The target was 50S ribosomal protein L37e.

Target sequence: MGKIDDYIAANSLKPSSTLYHTNRNIEGTGKIRVLVPKSDGIARVEYKCPKCGHESYAEQGWKRPFSIKCAGCGTKIGVPKLKQQFKRDMKKGKA

Starting minibinder sequence: SDVLEDQLDMPPEQVENLTPFDLEKIEEELTKVVAAGKSKKRYIFVKMMADQAEKMMDKAKEKGLTKQYKGLKKIYNIAKDYIKDYNS

The predicted pose of the binder on its target:
């Protein structure tokens, strides 16, 4: 169990009490999970860096588009947006 | 609408990443969308959700992920009922 799951359980957090939640695999063996409760608006982040494999938990200000820098190597880790890329491609006539 | 798109905007292979928390949130938000009435914009969105939920159900069944399958089936049924009503 991760720290995000611990937070949810400890606070009996309901989905309706969140601004954002996502849990993704990213390129290679990388992973990212983000939870933003309405109560404080602070992003709780668990990740495995796709470049160096560093795994960590962090808290940072919530912003979109979301990203976090790996504490191990400094690479930028974002949340993939498959359907937003498709929407952009359609506007440009690529789809 | 952006948050709901993010919840299922993933390759179906990642269906194991959906927690009960995610499935509840998707169901809640989709219920709000279908309750807001009929429109072409909502139909296109709901159809996209149905298609994605179906693909993820297939993967959940293949992987034996019973909780994910059941949650996705609820989402799929909500979407399909809206589509049926819209086209009736």

Every structure and every effect on binding described here was computed rather than measured.

## Phenylalanine 21 to glutamine

The first mutant changed phenylalanine 21 to glutamine in the binder's second helix, and it came out behind the starting design in the prediction. Phe21 had nestled among the target's Ile8, Lys14, Pro15, Thr18, His21 and Leu35, whereas the mutant could not be placed reliably at all. A flexible, polar amide was probably a poor replacement for a ring in this partly hydrophobic pocket. The starting design remained the baseline.

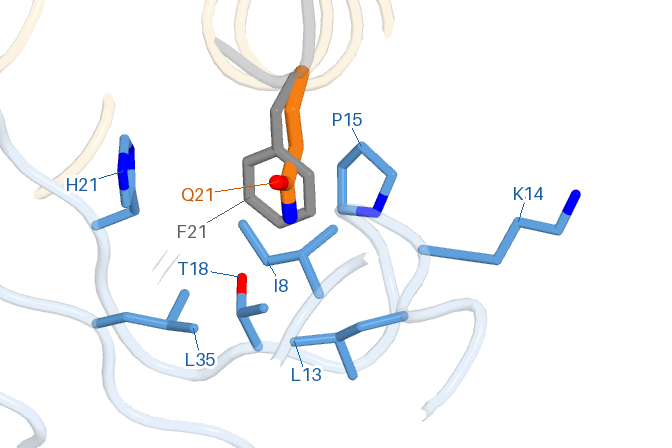
Phenylalanine 21 to glutamine, overlaid on the earlier pose, with the old side chain gray, the new one orange, and target residues including Ile8, Pro15 and Leu35 blue. The close-ups each come from a single predicted structure, whose polar contacts are dashed; the discussion ignores those that don't recur across predictions.

## Aspartate 2 to glutamate

Changing aspartate 2 to glutamate, in the binder's N-terminal loop, left the prediction about level. Asp2 had only grazed the target's Arg64, and the longer Glu2 found no lasting partner.

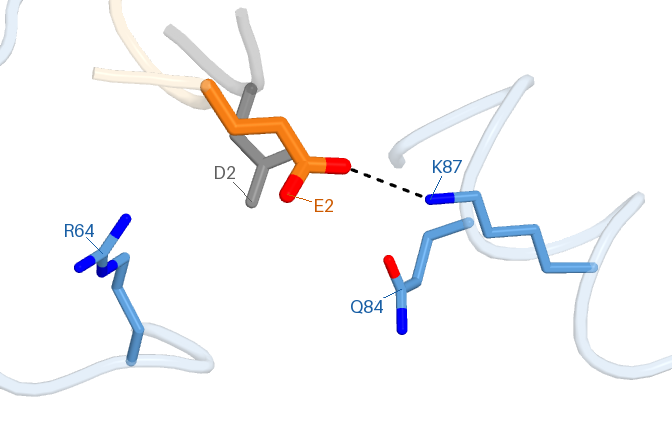
Aspartate 2 to glutamate, with the target's Arg64, Gln84 and Lys87.

## Threonine 19 to tryptophan

Threonine 19 to tryptophan, in the loop before the binder's second helix, came out behind in the prediction. Thr19 had made no stable contact with the target, and with tryptophan the binding pose became uncertain. The large indole may have crowded the interface, although the contacts did not establish a cause.

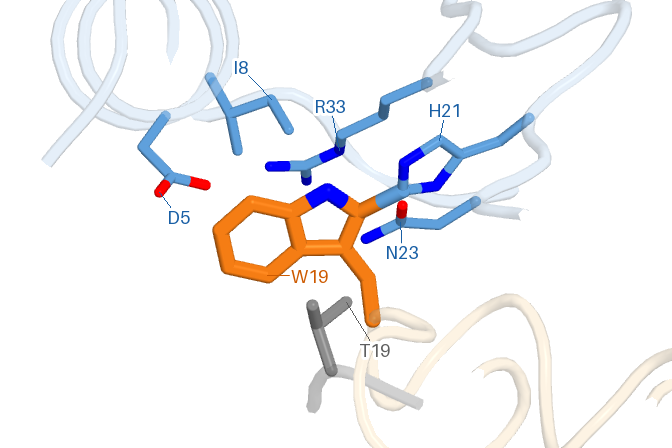
Threonine 19 to tryptophan, with the target's Asp5, Ile8, His21, Asn23 and Arg33.

## Aspartate 2 to glutamine

The substitution of aspartate 2 to glutamine finished about even with the baseline. Gln2 brushed the target's Arg64, as the aspartate had, and also Lys83. The charge at this peripheral position seemed to matter little.

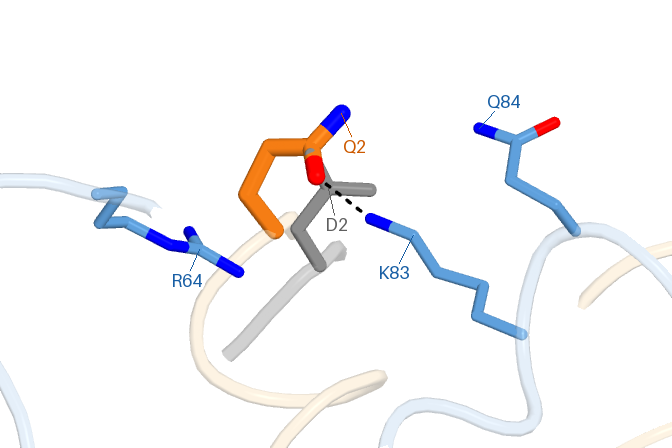
Aspartate 2 to glutamine, with the target's Arg64, Lys83 and Gln84.

## Lysine 25 to valine

In the binder's second helix, lysine 25 to valine made no real difference to the prediction. Valine still lay against the target's Pro15 but gave up the lysine's hydrogen bonds to the Pro15 backbone and to Thr18. Elsewhere, binder Glu28 picked up target Ser16, and binder Asp6 traded a salt bridge with target Arg64 for a hydrogen bond to target Tyr20. The gains and losses may have cancelled.

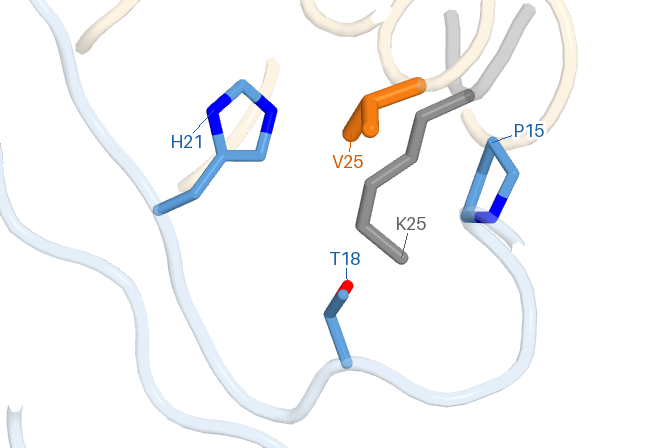
Lysine 25 to valine, with the target's Pro15, Thr18 and His21.

## Proline 11 to leucine

Proline 11 to leucine, in the loop after the binder's first helix, roughly tied with the baseline. Both side chains rested on the target's Leu82, so one nonpolar contact simply replaced another.

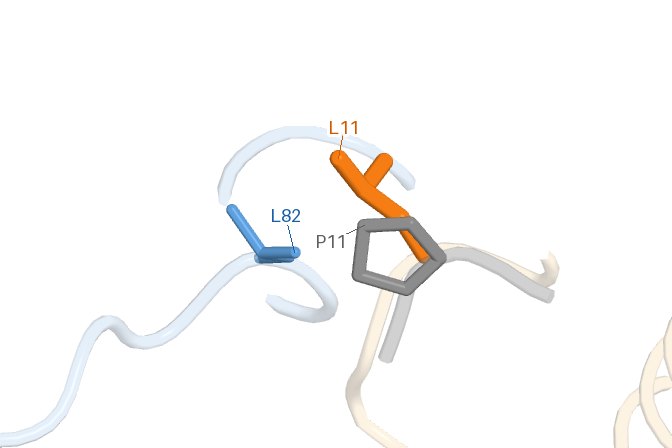
Proline 11 to leucine, with the target's Leu82.

## Phenylalanine 21 to tryptophan

With phenylalanine 21 changed to tryptophan, the binder came out about level. The indole kept the phenyl ring's packing partners and added a hydrogen bond to the backbone of target Leu13. The pocket apparently accepted a larger aromatic without rewarding it.

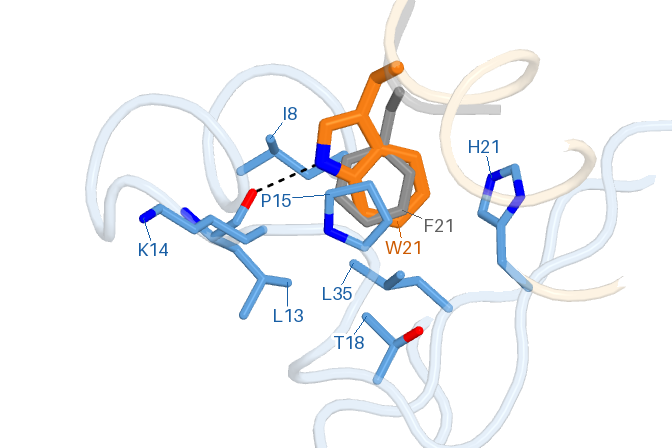
Phenylalanine 21 to tryptophan, with target residues including Ile8, Leu13, Pro15 and Leu35.

## Threonine 66 to lysine

The prediction hardly moved for threonine 66 to lysine, in the binder's fourth helix. Neither residue held any contact with the target. A hydrogen bond between binder Asn17 and target Asn25 disappeared at no evident cost.

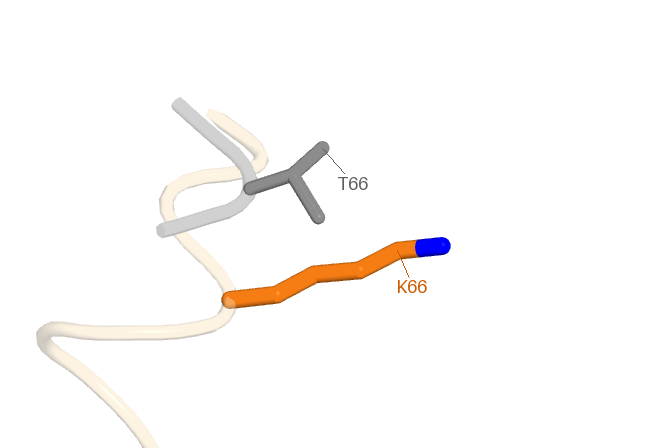
Threonine 66 to lysine, with no target residue near enough to draw.

## Valine 3 to alanine

Trimming valine 3 to alanine in the first helix left the binder on a par with the baseline. Val3 had skimmed the target's Leu19 and Arg64, and alanine skimmed only Leu19. There was probably little to lose.

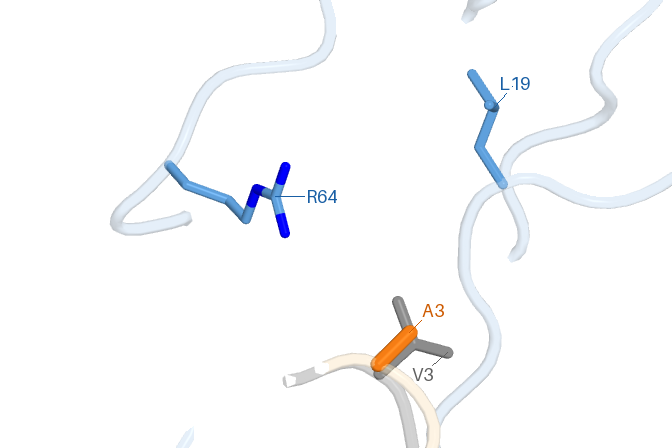
Valine 3 to alanine, with the target's Leu19 and Arg64.

## Phenylalanine 21 to tyrosine

Phenylalanine 21 to tyrosine came out neither ahead nor behind. The ring filled the same target pocket, also reached Leu13, and gained hydrogen bonds to Thr18 and the Lys14 backbone. Taken with glutamine and tryptophan, this suggested that aromatic packing was what counted here. New hydrogen bonds often do little more than repay the cost of taking a polar group out of water.

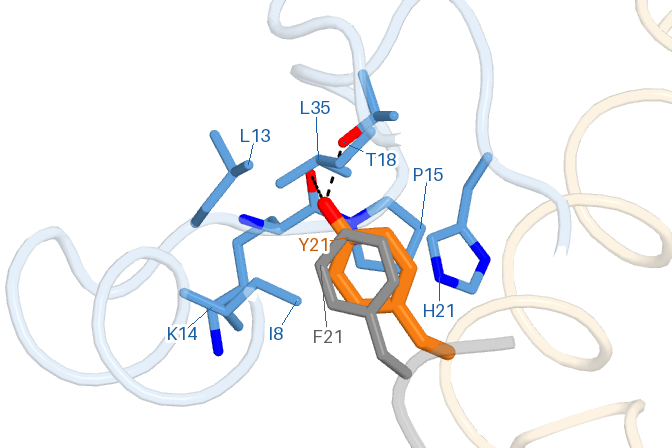
Phenylalanine 21 to tyrosine, with target residues including Leu13, Lys14 and Thr18.

## Glutamate 24 to leucine

Glutamate 24 to leucine, in the binder's second helix, gave essentially the same prediction as the baseline. Either side chain leaned on the target's Pro15, and the more hydrophobic one reached nothing new. The baseline was still the starting design.

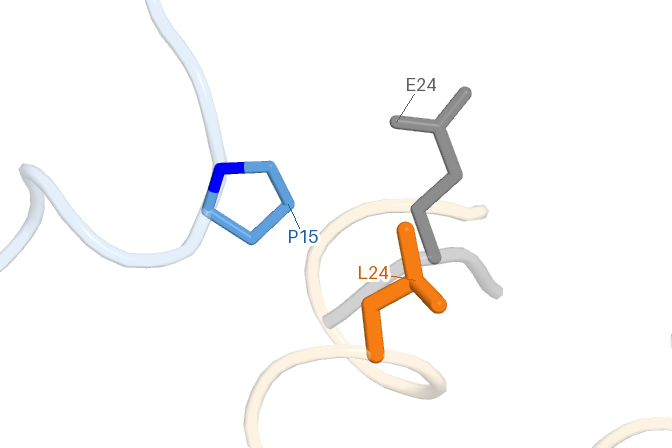
Glutamate 24 to leucine, with the target's Pro15.

## Aspartate 22 to glycine

Aspartate 22 to glycine, also in the second helix, came out far ahead in the prediction. Asp22 had hydrogen-bonded to the target's His21, which glycine scarcely reached. Elsewhere, binder Asp2 gained packing against target Tyr20 and Arg64 and a salt bridge to the latter, while binder Asp9 lost its hydrogen bond to the backbone of target Leu82.

Losing a hydrogen bond and putting glycine in a helix would normally both be costly. One reading is that the carboxylate cost more in crowding or desolvation than its bond returned. This mutant became the baseline.

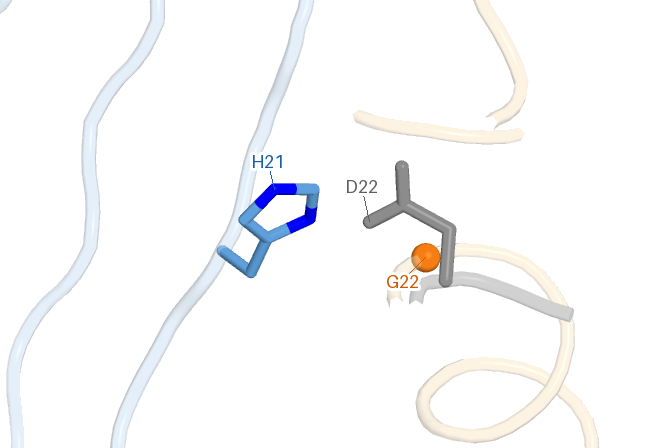
Aspartate 22 to glycine, with the target's His21.

## Proline 11 to isoleucine

Changing proline 11 to isoleucine put the binder ahead of the new baseline in the prediction. Ile11 kept the contact with target Leu82 and added one with Arg24. The pose shifted: binder Gln7 met target Tyr20, binder Asp9 engaged target Thr22, and binder Asp2 lost its recent gains.

Leucine had made no difference here, so removing proline was probably not enough. The branching of isoleucine close to the backbone may have helped, though the two were tested on different baselines. Ile11 was carried forward with Gly22.

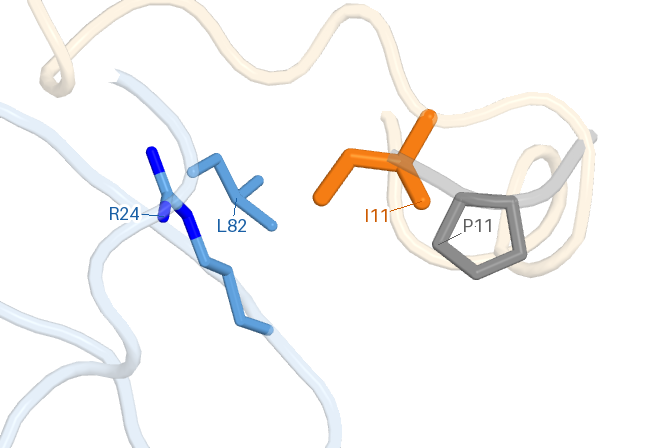
Proline 11 to isoleucine, with the old binder overlaid on the new pose beside the target's Arg24 and Leu82.

## Lysine 25 to phenylalanine and lysine 67 to valine

A double mutant combined lysine 25 to phenylalanine in the second helix with lysine 67 to valine in the fourth, and it came out far ahead in the prediction. Lys25 had touched the target's Pro15 and hydrogen-bonded to Thr18, whereas Phe25 spread across Pro15, Thr18, Leu19, Tyr20 and His21. Binder position 67 had no persistent target contact before or after. The pose moved again, bringing binder Glu5 against target Lys83 and Lys87 and breaking the hydrogen bond from binder Asp9 to target Thr22.

The broad ring, covering surface that valine at position 25 had not reached, was the likelier contributor, but neither substitution was tested alone. Both entered the baseline.

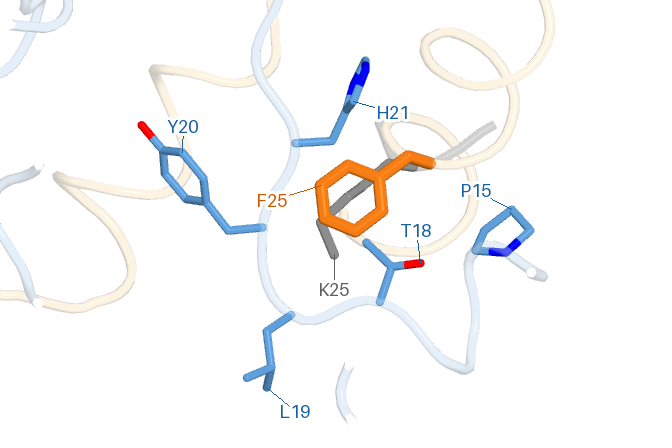
Lysine 25 to phenylalanine, with the target's Pro15, Thr18, Leu19, Tyr20 and His21.

## Leucine 8 to methionine and aspartate 9 to glutamate

Together, leucine 8 to methionine and aspartate 9 to glutamate, both in the first helix, came out behind in the prediction. Met8 lay against the target's Leu82 and Phe86 just as leucine had. Glu9 kept the salt bridge to target Lys81, but lost the hydrogen bond to Tyr20 and the packing against both residues. The extra methylene may have spoiled a close fit, although the effects of the two substitutions could not be separated. Neither was kept.

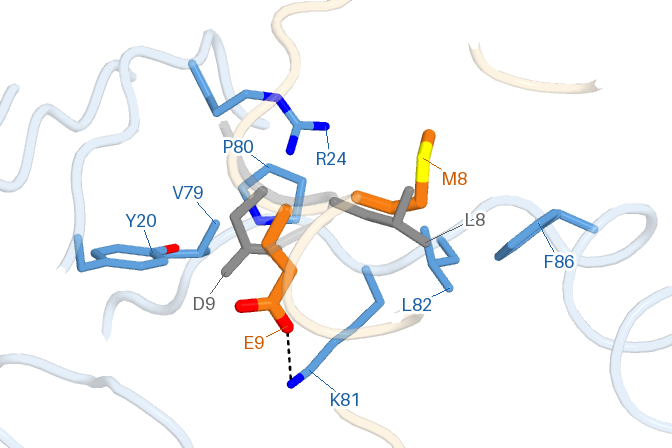
Leucine 8 to methionine and aspartate 9 to glutamate, with target residues including Tyr20, Lys81, Leu82 and Phe86.

## Lysine 40 to asparagine

In the binder's third helix, lysine 40 to asparagine fell behind the baseline in the prediction. Lys40 had rested against Gly93 in the target's C-terminal tail, while asparagine only brushed Gly93 and Met90. Shorter reach was a plausible cause, though the substitution also removed a charge.

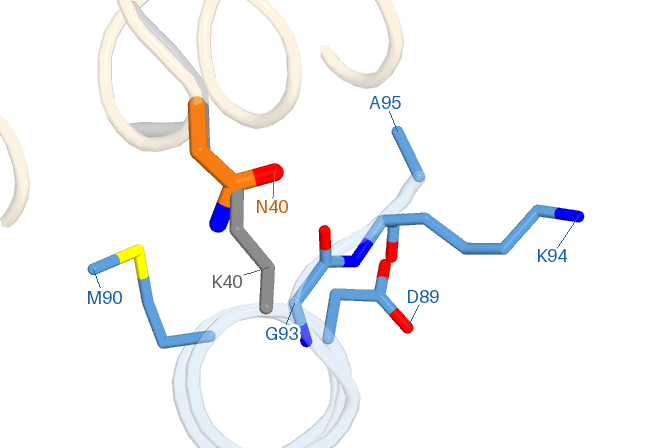
Lysine 40 to asparagine, with target residues including Met90 and Gly93.

## Glycine 22 to glutamate

Glycine 22 to glutamate came out far behind in the prediction. Glu22 pressed against the target's His21, where glycine had left room. Binder Gln7 also lost its hydrogen bond to the backbone of target Leu19, and binder Tyr43 its packing against target Ala95. Both acidic residues had now fared much worse than glycine, suggesting that charge, bulk or both were unwelcome at this spot.

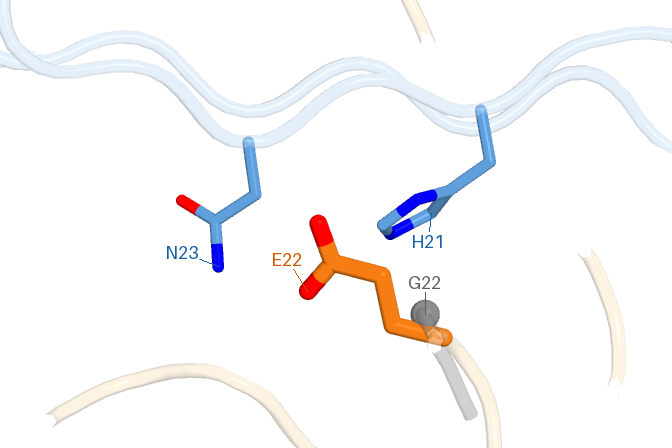
Glycine 22 to glutamate, with the target's His21 and Asn23.

## Asparagine 17 to phenylalanine and glutamate 24 to glutamine

Pairing asparagine 17 to phenylalanine, in the loop, with glutamate 24 to glutamine, in the second helix, left the binder behind in the prediction. Phe17 kept its backbone hydrogen bond to target Asn23 and spread onto Arg24, Asn25 and Lys31, but lost the hydrogen bond to Asn25. Gln24 made fuller contact with target Pro15. The pose shifted, and binder Glu5 came away from target Lys83, Phe86 and Lys87. That rearrangement may have outweighed the added packing, but neither substitution could be blamed alone.

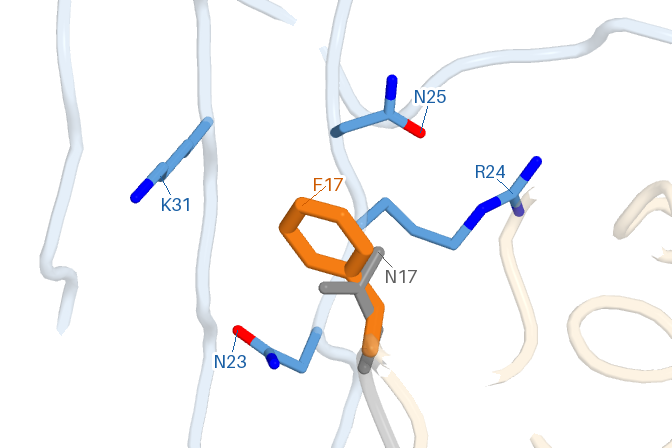
Asparagine 17 to phenylalanine, with the target's Asn23, Arg24, Asn25 and Lys31.

## Glutamine 7 to leucine

The prediction put glutamine 7 to leucine, in the first helix, far behind the baseline. Gln7 had hydrogen-bonded to the backbone of target Leu19. A leucine side chain cannot do that, and it found no stable contact instead. Neighbouring binder Leu8 also lost its hold on target Leu82, so the amide may have helped to position the helix.

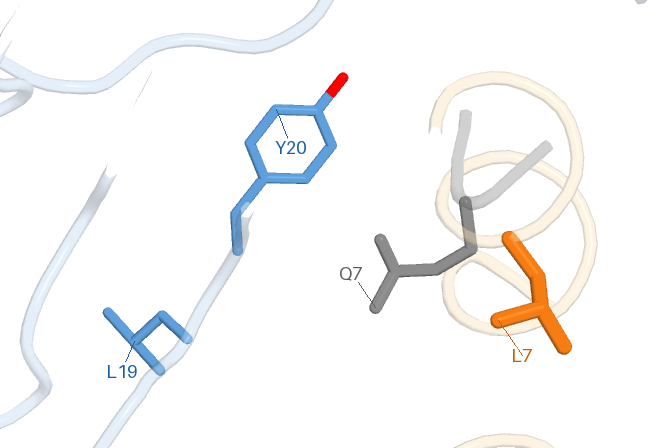
Glutamine 7 to leucine, with the target's Leu19 and Tyr20.

## What the target wanted

The best design carried proline 11 to isoleucine, aspartate 22 to glycine, lysine 25 to phenylalanine and lysine 67 to valine. It came out far ahead of the start in the prediction, with a confidently modelled interface.

Final sequence: SDVLEDQLDMIPEQVENLTPFGLEFIEEELTKVVAAGKSKKRYIFVKMMADQAEKMMDKAKEKGLTVQYKGLKKIYNIAKDYIKDYNS

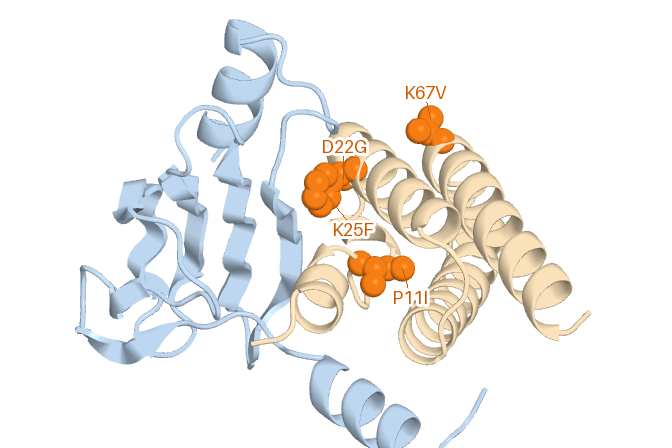
The final complex, with the target pale blue, the binder pale orange, and side chains that differ from the start as orange spheres.

The predictions favored an aromatic face on the binder's second helix. At position 21, phenylalanine, tyrosine and tryptophan served about equally in the pocket around target Ile8, Pro15 and Leu35. Phenylalanine at 25 extended that face over target Thr18 to His21, though its benefit was seen only alongside binder Val67. At position 22, glycine was strongly preferred to either acid.

On the binder's first helix and the following loop, the predictions favored well-fitted polar groups, most clearly glutamine at 7 for its bond to the target backbone. Aspartate at 9 and asparagine at 17 also looked worth keeping, on the weaker evidence of double mutants. Isoleucine at 11 helped, perhaps through the pose, since it held no firm target contact in the final model. In the third helix, lysine was preferred to asparagine at 40. Binder Leu8, Lys41, Ile44 and Met48 together covered the target helix around Phe86, although none was varied alone.

The substitutions to avoid, by these predictions, were glutamine in place of the ring at binder position 21, an acid at 22, tryptophan at 19 and leucine at 7. Those tried singly at 2, 3, 24 and 66 made little difference, and an added contact or hydrogen bond did not by itself bring better predicted binding.